Side-chain edits in a nanobody modelled against peptide-methionine (R)-S-oxide reductase

Target, a eukaryotic peptide-methionine (R)-S-oxide reductase: MSSCGGASSKLDKDPKQITKEEWKKVLTPEQFHITQEAGTEPKGTGKLDNFFKPGNYNCICCGIELFLSDNKFDSGCGWPAFDESVGNDKNIIRLEDNSYGYLRTEVRCKNCNAHLGHVFDDGPKNTTGQRYCINSCAIGFFPAPPKQDK

Starting nanobody (VHH): QVQLVESGGGLVQAGGSLRLSCAASGNTYNSYYMGWYRQTPGSQRELVATIFMSPLIKAGNTNYVDSVKGRFTISGDNAKNTVYLQMSSLKPEDTAVYYCNLNPGFYGGEPEDQYWGQGTQVTVSS

Computed backbone of the complex, before any changes:
């Protein structure tokens, strides 16, 4: 029985070509629901919501850099919020989202198409005016490295 | 549980090359970061290079400290839980103890969970 489904645990694929079935095998059920089914984690439940240590926020699926801690702010919305992405959407794509009867802007990982959240124009006016509202379980945190030697 | 074993360090002349390896045993994480840090006596550990390890993405995303870009290459084999650092064009300032690191990246643990090897000495003579 297992021989007919004997897929290798090692894949050499473009991340965009990885199937939902394959993602399901390596992601937790919550990560899969959010990133692969465009779900939204419950308000205020993410470990990275109220978390402001220095570091990078990377795609949980493919590990590509998405946000920096310098751009993270407390929006009070109950999800991690950033006023800017790395390189002005270097690794993020924006898509129209009409799923709730009005237009929102979905953001996805450009490298692997994982759903991340949405971007809004109600962010801090003294910086970018933008608010990327990102599911905590769609991103991983990588602490800032120690300061380099002089 | 996770144990990291480095190898490949040694003495080399300036301009030479070395290849470091680090194998992780006892790893239960499907996706994680591995990397190399280095340290000289009296200094803090410095990041050298990191790579994202995944069973689905063979060529994971990499990051390097500026001082090694173009000279060092990190690569990984997720099936073996092993990371490699190919060091080329070595300079005396690259002399340090090199430490292997595994970071679960918040996968099922605390944000600052990390595992470290015992280190391997790299000495670059002029």
């Amino acid at each position: 029985m297992s021989s007919c489904g004997g897929a290798s645990s090692k894949l050499d694929k473009d991340p965009k070509q990885i199937t939902k079935e394959e993602w399901k095998k390596v992601l937790t059920p919550e990560q899969f629901h959010i990133t692969q089914e465009a779900g939204t984690e419950p308000k205020g439940t993410g470990k990275l919501d109220n978390f402001f240590k220095p570091g990078n926020y990377n795609c949980i699926c493919c590990g590509i850099e998405l946000f920096l801690s310098d751009n993270k702010f407390d929006s009070g919305c109950g999800w991690p919020a950033f006023d800017e992405s790395v390189g002005n959407d270097k690794n993020i794509i924006r898509l129209e989202d009409n799923s709730y009867g009005y237009l929102r802007t979905e953001v996805r990982c450009k490298n692997c198409n994982a759903h991340l959240g949405h971007v809004f124009d109600d962010g801090p006016k003294n910086t970018t005016g933008q608010r990327y509202c990102i599911n905590s379980c769609a991103i991983g945190f990588f602490p800032a490295p120690p300061k380099q030697d002089k | 549980q996770v144990q990291l074993v480095e190898s490949g360090g040694g003495l080399v002349q300036a301009g030479g090359s070395l290849r470091l390896s680090c194998a992780a045993s006892g790893n239960t994480y499907n996706s994680y970061y591995m990397g190399w840090y280095r340290q000289t006596p009296g200094s803090q550990r410095e990041l050298v290079a990191t790579i994202f390890m995944s069973p689905l993405i063979k060529a994971g995303n990499t990051n390097y400290v500026d001082s090694v870009k173009g000279r060092f290459t990190i690569s990984g084999d997720n099936a073996k839980n092993t990371v490699y650092l190919q060091m080329s064009s070595l300079k005396p300032e690259d002399t340090a103890v090199y430490y292997c690191n595994l970071n679960p990246g918040f996968y099922g643990g605390e944000p600052e969970d990390q595992y470290w090897g015992q280190g391997t000495q790299v000495t670059v003579s002029s």

The site ran from a helical patch on the target (P15, E22, W23, V26) across a strand-and-loop segment (N58 to I64) to F142 and the loop bearing K47, L48, F51 and K53. The nanobody's CDR2 faced the helical patch and target C61 to G63, CDR1 met N58, and CDR3 reached Q31, I60, F142 and the K47 loop. Numbering is sequential along each chain, not by an antibody scheme, and all edits were in the binder.

Structures and outcomes were computed rather than measured, with each change in binding reflecting how a model rated the variant's interface. Each candidate was built on the current lead, initially the starting design, and compared with it.

P55R, in CDR2, was predicted to be strongly deleterious. Binder P55 had only grazed target V26, yet the arginine variant could not be placed reliably on the target. So slight a contact did not explain the loss; proline may have been shaping the loop, or the long, charged replacement may have fitted poorly.

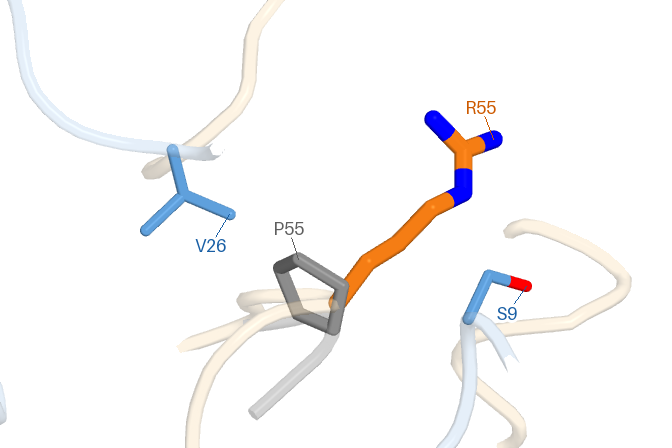
P55R laid onto the lead's pose near target S9 and V26, with the old side chain gray, the new one orange and target residues blue. These views use one predicted model apiece and draw its polar contacts as dashes; the description keeps to bonds found in a majority of the models.

The triple edit Y33R/P55S/L56P was also predicted to be strongly deleterious, and gave no dependable complex. In CDR1, Y33 had packed against and hydrogen-bonded to target N58, while in CDR2, L56 had rested on target I18, E22, W23 and V26. The candidate replaced both and moved the loop's proline along by one position, so no single cause could be assigned.

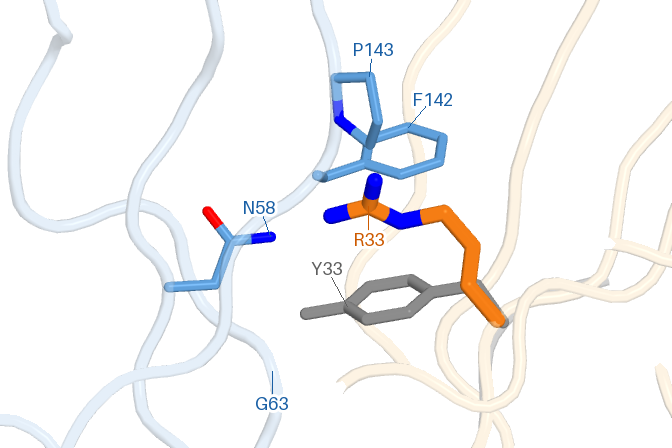
Y33R laid onto the lead's pose, with target N58, G63, F142 and P143.

For L56Q alone, the prediction was strongly deleterious. With leucine gone from the patch formed by target I18, E22, W23 and V26, the model found no convincing binding mode. Glutamine is of similar size but ends in a polar amide, which suggested that this largely nonpolar surface needed a hydrophobic partner.

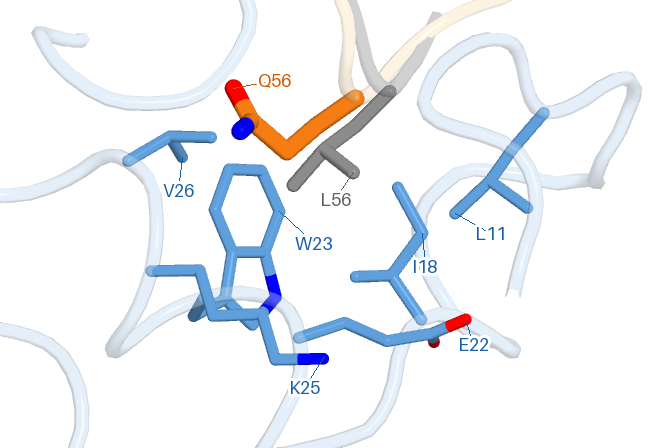
L56Q laid onto the lead's pose, with target I18, E22, W23 and V26.

P55Q/G105H/G109W was predicted to be highly deleterious, leaving the binder's position uncertain. Besides replacing the CDR2 proline, it put rings at two CDR3 glycines: G105 had lightly touched target I60 and F141, and the backbone of G109 had hydrogen-bonded to target K47. Crowding or altered loop geometry was plausible, but the edits could not be separated.

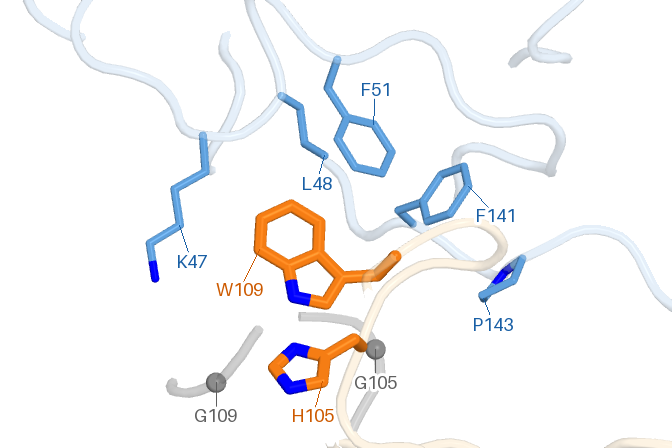
G109W and G105H laid onto the lead's pose, with target K47, L48, F51, F141 and P143.

The CDR2 edit F52Y was predicted to be strongly deleterious. Binder F52 had lain against target C61, C62 and G63, and adding one hydroxyl left no reliable model of the complex. A polar group at the tip of the ring may have lacked room or a hydrogen-bond partner there.

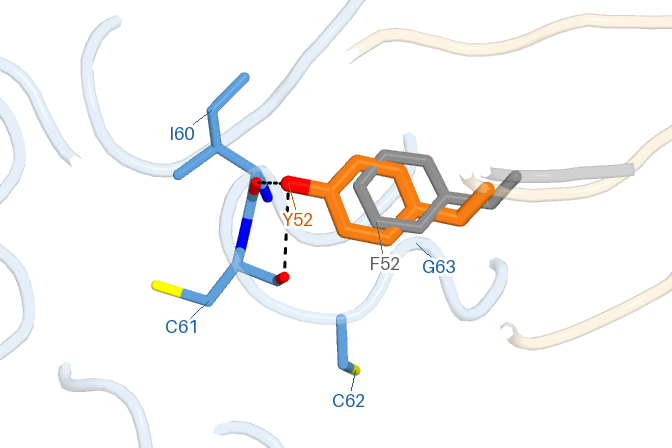
F52Y with target I60, C61, C62 and G63.

At the same position, F52W was predicted to be neutral, and the lead was unchanged. Tryptophan kept the packing on target C61 to G63, extended it to I60 and hydrogen-bonded to the backbone of C61 and C62. Binder N30 also gained packing and a hydrogen bond at target V26. These additions brought no net advantage, but they suggested that tyrosine's problem was the placement of its hydroxyl rather than overall size.

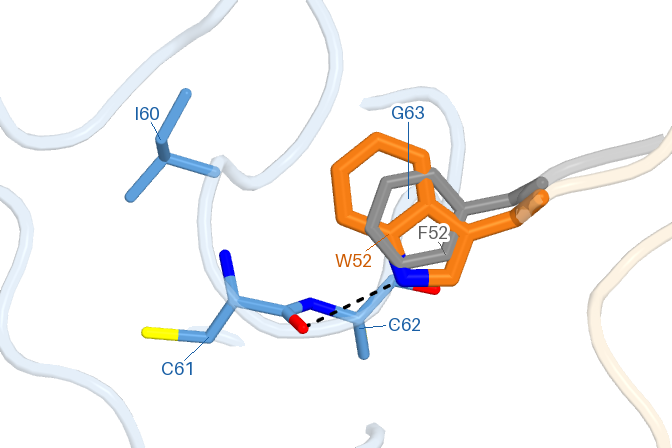
F52W with target I60, C61, C62 and G63.

A strongly deleterious effect was predicted for N30S/N103I/G105R, for which no trustworthy pose emerged. In CDR1, N30 had sat at the edge of target K25 and V26; in CDR3, N103 had packed on target F142 and G105 had skimmed I60 and F141. Arginine beside those nonpolar residues was one possible cause, though it was not tested alone.

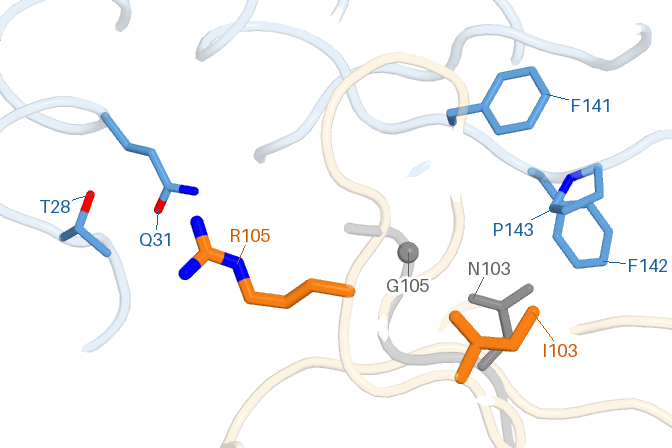
G105R and N103I laid onto the lead's pose, with target T28, Q31, F141, F142 and P143.

Y107S, in CDR3, was predicted to be beneficial and became the current lead. The tyrosine had packed on target Q31 and I60 and hydrogen-bonded to the I60 backbone, whereas serine only brushed Q31. Its neighbours rearranged: binder F106 moved from target L48 to I60, and the backbone of binder G108 gained a hydrogen bond to target K47. Removing a bulky ring apparently let the loop settle more favorably, even at the cost of that ring's own contacts.

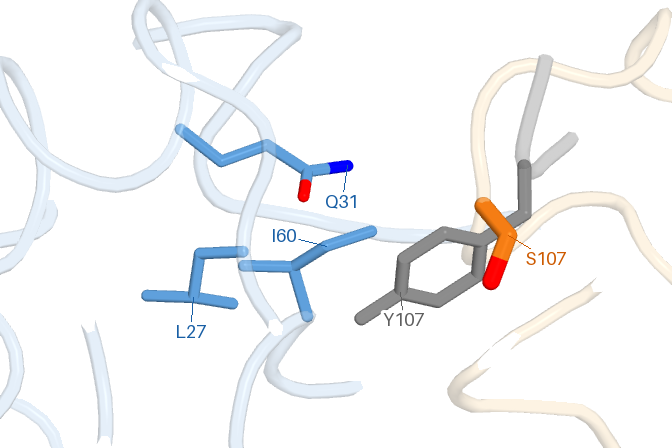
Y107S with target L27, Q31 and I60.

N30V was predicted to be neutral and was not retained. In the new lead, binder N30 packed on target V26, and valine did the same. This CDR1 contact seemed indifferent to the choice between a small amide and a small hydrocarbon side chain.

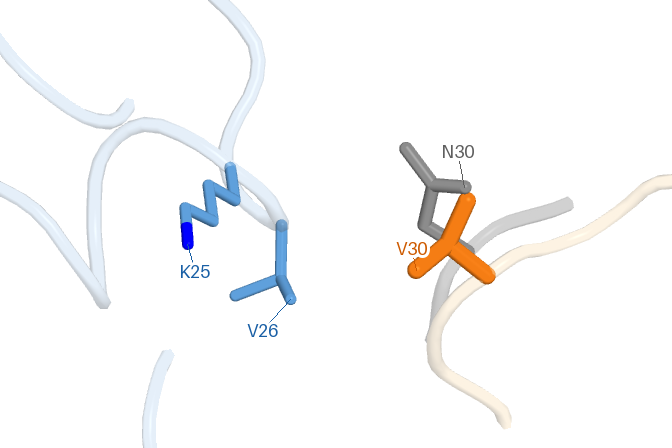
N30V with target K25 and V26.

L56Y came out as strongly deleterious in the prediction. Like glutamine, tyrosine in place of the leucine on target I18, E22, W23 and V26 left the complex unresolved. The helical patch appeared to select for shape as well as hydrophobicity, favoring a compact aliphatic group over a long, hydroxyl-tipped ring.

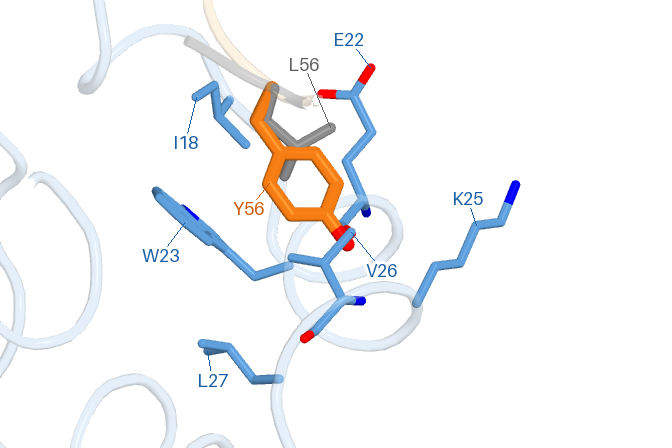
L56Y laid onto the lead's pose, with target I18, E22, W23, V26 and L27.

T50I/K58R/G109M, spanning CDR2 and CDR3, was predicted to be strongly deleterious. Isoleucine preserved the packing of binder T50 on target F142, and arginine lay against target D12, which the lysine had scarcely reached. The backbone of M109 hydrogen-bonded to target K47, and binder framework residue N61 gained a hydrogen bond to the target C62 backbone. Nothing in these contacts accounted for the decline.

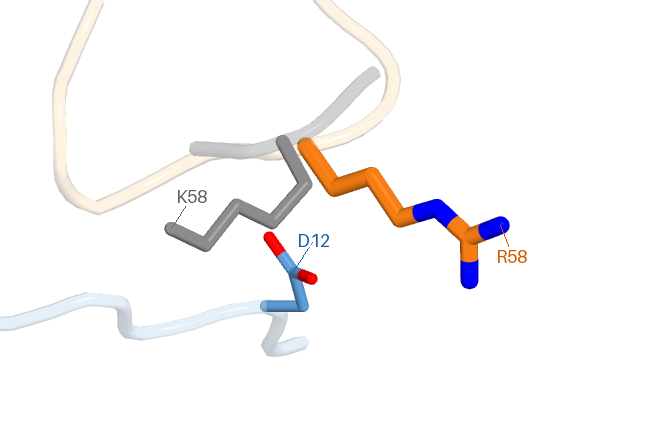
K58R with target D12.

The CDR2 edit I57E was predicted to be deleterious. Isoleucine had packed on target P15, I18 and C62, whereas the glutamate variant adopted a different pose, with E57 against target P29. The cost of burying a carboxylate among nonpolar side chains probably disfavored the original arrangement.

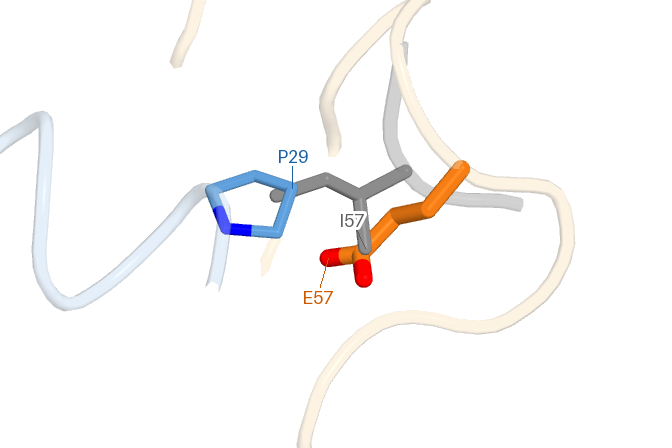
I57E beside target P29, with the old binder laid onto the new pose.

G109R was likewise predicted to be deleterious. Glycine had been in marginal contact with target K47, and the arginine variant hydrogen-bonded to it through the backbone. Binder F106 gained packing on target I139 and binder E112 a salt bridge to target K53, while binder P55 lost contact with target V26. The contacts gave no clear explanation, but every candidate replacing G109 fared worse, consistent with a need for glycine's flexibility or small size.

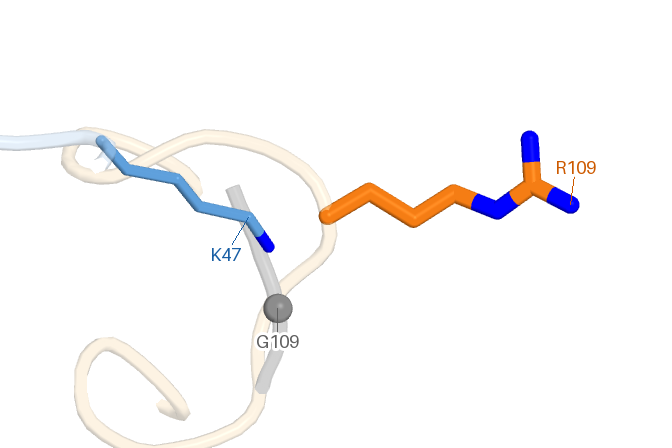
G109R with target K47.

For F106D, in CDR3, the predicted effect was deleterious. In the lead, the phenylalanine packed on target N58, C59, I60 and G140, and its backbone hydrogen-bonded to Q31. Aspartate gave these up for a salt bridge with target K47, and binder G108 lost its hydrogen bond to that lysine. The ion pair apparently could not replace the aromatic packing.

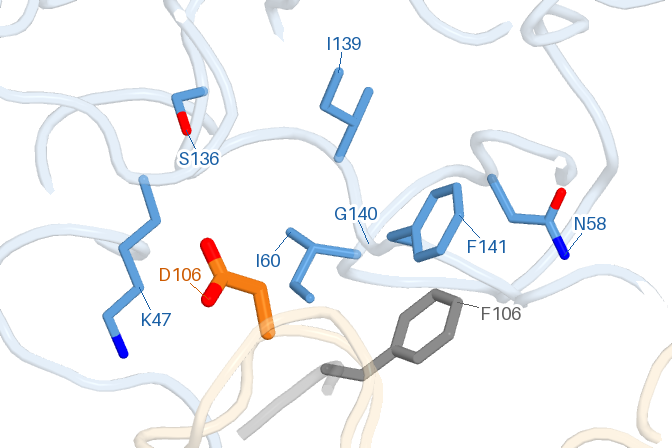
F106D with target K47, N58, I60, G140 and F141.

N103T was predicted to be beneficial and was carried forward with Y107S. In the preceding lead, this CDR3 asparagine only skirted target F141, F142 and P143; threonine packed on F142. Its branched, methyl-bearing side chain probably suited the aromatic ring better than an amide did. The gain came despite loss of the hydrogen bond between binder G108 and target K47.

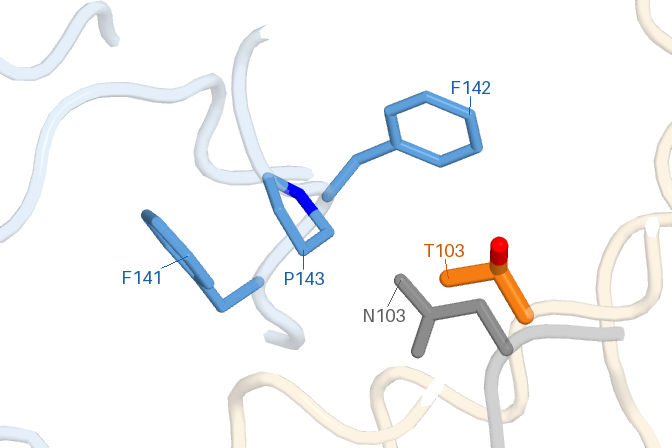
N103T with target F141, F142 and P143.

P55I/S107Y/E112W was predicted to be deleterious. I55 packed on target K10 as well as V26, and binder residues 55, 56 and 58 formed backbone hydrogen bonds with target L11, D12 and K13, respectively. In CDR3, however, S107 had hydrogen-bonded to target Q31 and E112 had packed on F51 and K53, and neither aromatic replacement held a stable contact. Binder P111 also left target L48. The CDR3 losses may have outweighed the CDR2 gains, in keeping with the earlier preference for serine at 107.

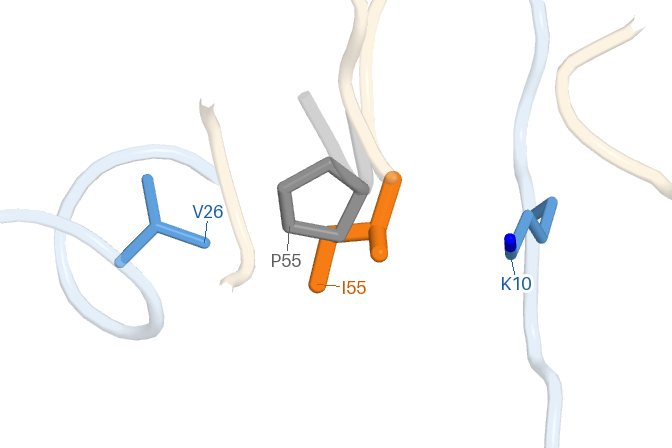
P55I with target K10 and V26.

Y33F/G105L/E112D was predicted to be beneficial and became the current lead. F33 kept the tyrosine's packing on target N58, G63 and F142 without its hydrogen bonds to N58 and the G63 backbone. L105 packed on target I60 and G140, where glycine had made a backbone hydrogen bond with F141. The shorter D112 traded packing on target F51 for F141 and formed a salt bridge with K53. The backbones of binder S107 and G108 gained hydrogen bonds to target K47, while binder N61 and P111 lost contact with target I64 and F141, respectively. Added nonpolar packing and the charge pair were both plausible contributors, but no edit was isolated.

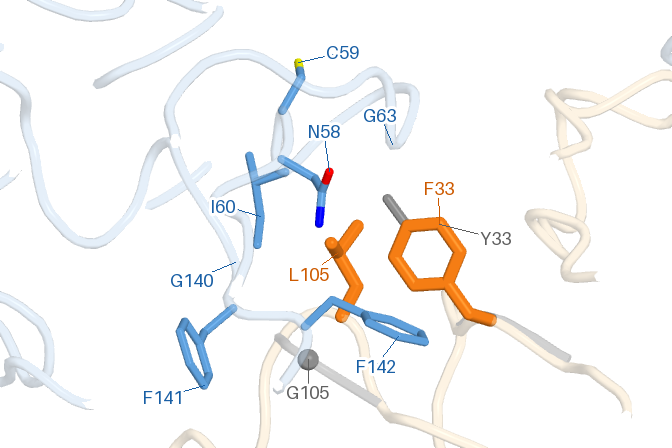
Y33F and G105L with target N58, I60, G63, G140, F141 and F142.

L105P was predicted to be strongly deleterious. Proline still touched target I60 but no longer G140, and in CDR2, binder I57 lost its packing on target I18. Since glycine had been tolerated at 105, the shorter reach alone seemed insufficient as a cause; proline's rigid backbone and missing amide hydrogen may have distorted CDR3.

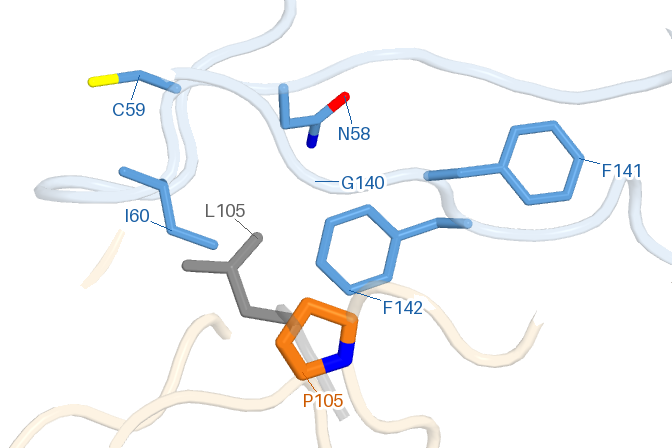
L105P with target N58, C59, I60, G140, F141 and F142.

The best design overall carried Y33F/N103T/G105L/S107/E112D, with S107 coming from the Y107S edit. It had a confidently modelled interface and was predicted to be a large improvement on the start.

Final sequence: QVQLVESGGGLVQAGGSLRLSCAASGNTYNSYFMGWYRQTPGSQRELVATIFMSPLIKAGNTNYVDSVKGRFTISGDNAKNTVYLQMSSLKPEDTAVYYCNLTPLFSGGEPDDQYWGQGTQVTVSS

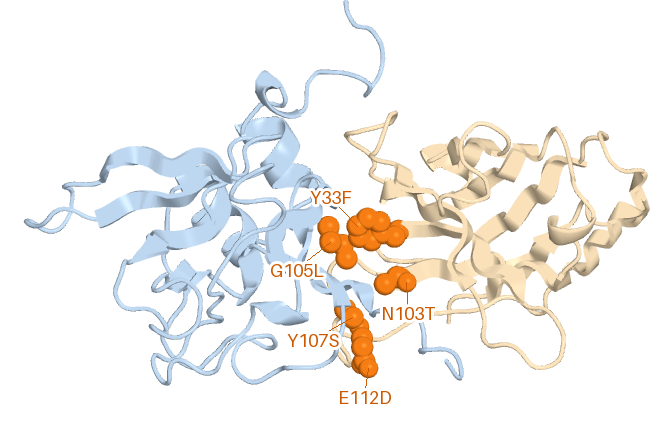
The whole final complex, with the target pale blue, the binder pale orange and side chains that differ from the start as orange spheres.

Taken together, the predictions favored a nonpolar CDR2 face. Binder L56 and I57 covered the target's helical patch, with proline preferred over arginine at 55, and phenylalanine or tryptophan at 52 lay over target C62 and G63. Around target F142, they favored threonine at binder 103, alongside T50 and an aromatic ring at 33. Target I60 was best served by binder L105 and F106. Toward the lysine-bearing loop, the favored CDR3 had small residues (S107, G108, G109) presenting their backbone to target K47, P111 on L48 and F51, and an acidic residue at 112 facing K53. The support for F33, L105 and D112 came from their joint introduction.

The predictions disfavored glutamine or tyrosine at binder 56, tyrosine at 52 and 107, acidic residues at 57 and 106, proline at 105 and arginine at 109. Extra hydrogen bonds or salt bridges did not by themselves improve predicted binding, which appeared to depend more on well-fitted hydrophobic packing and a CDR3 free to lie against the target.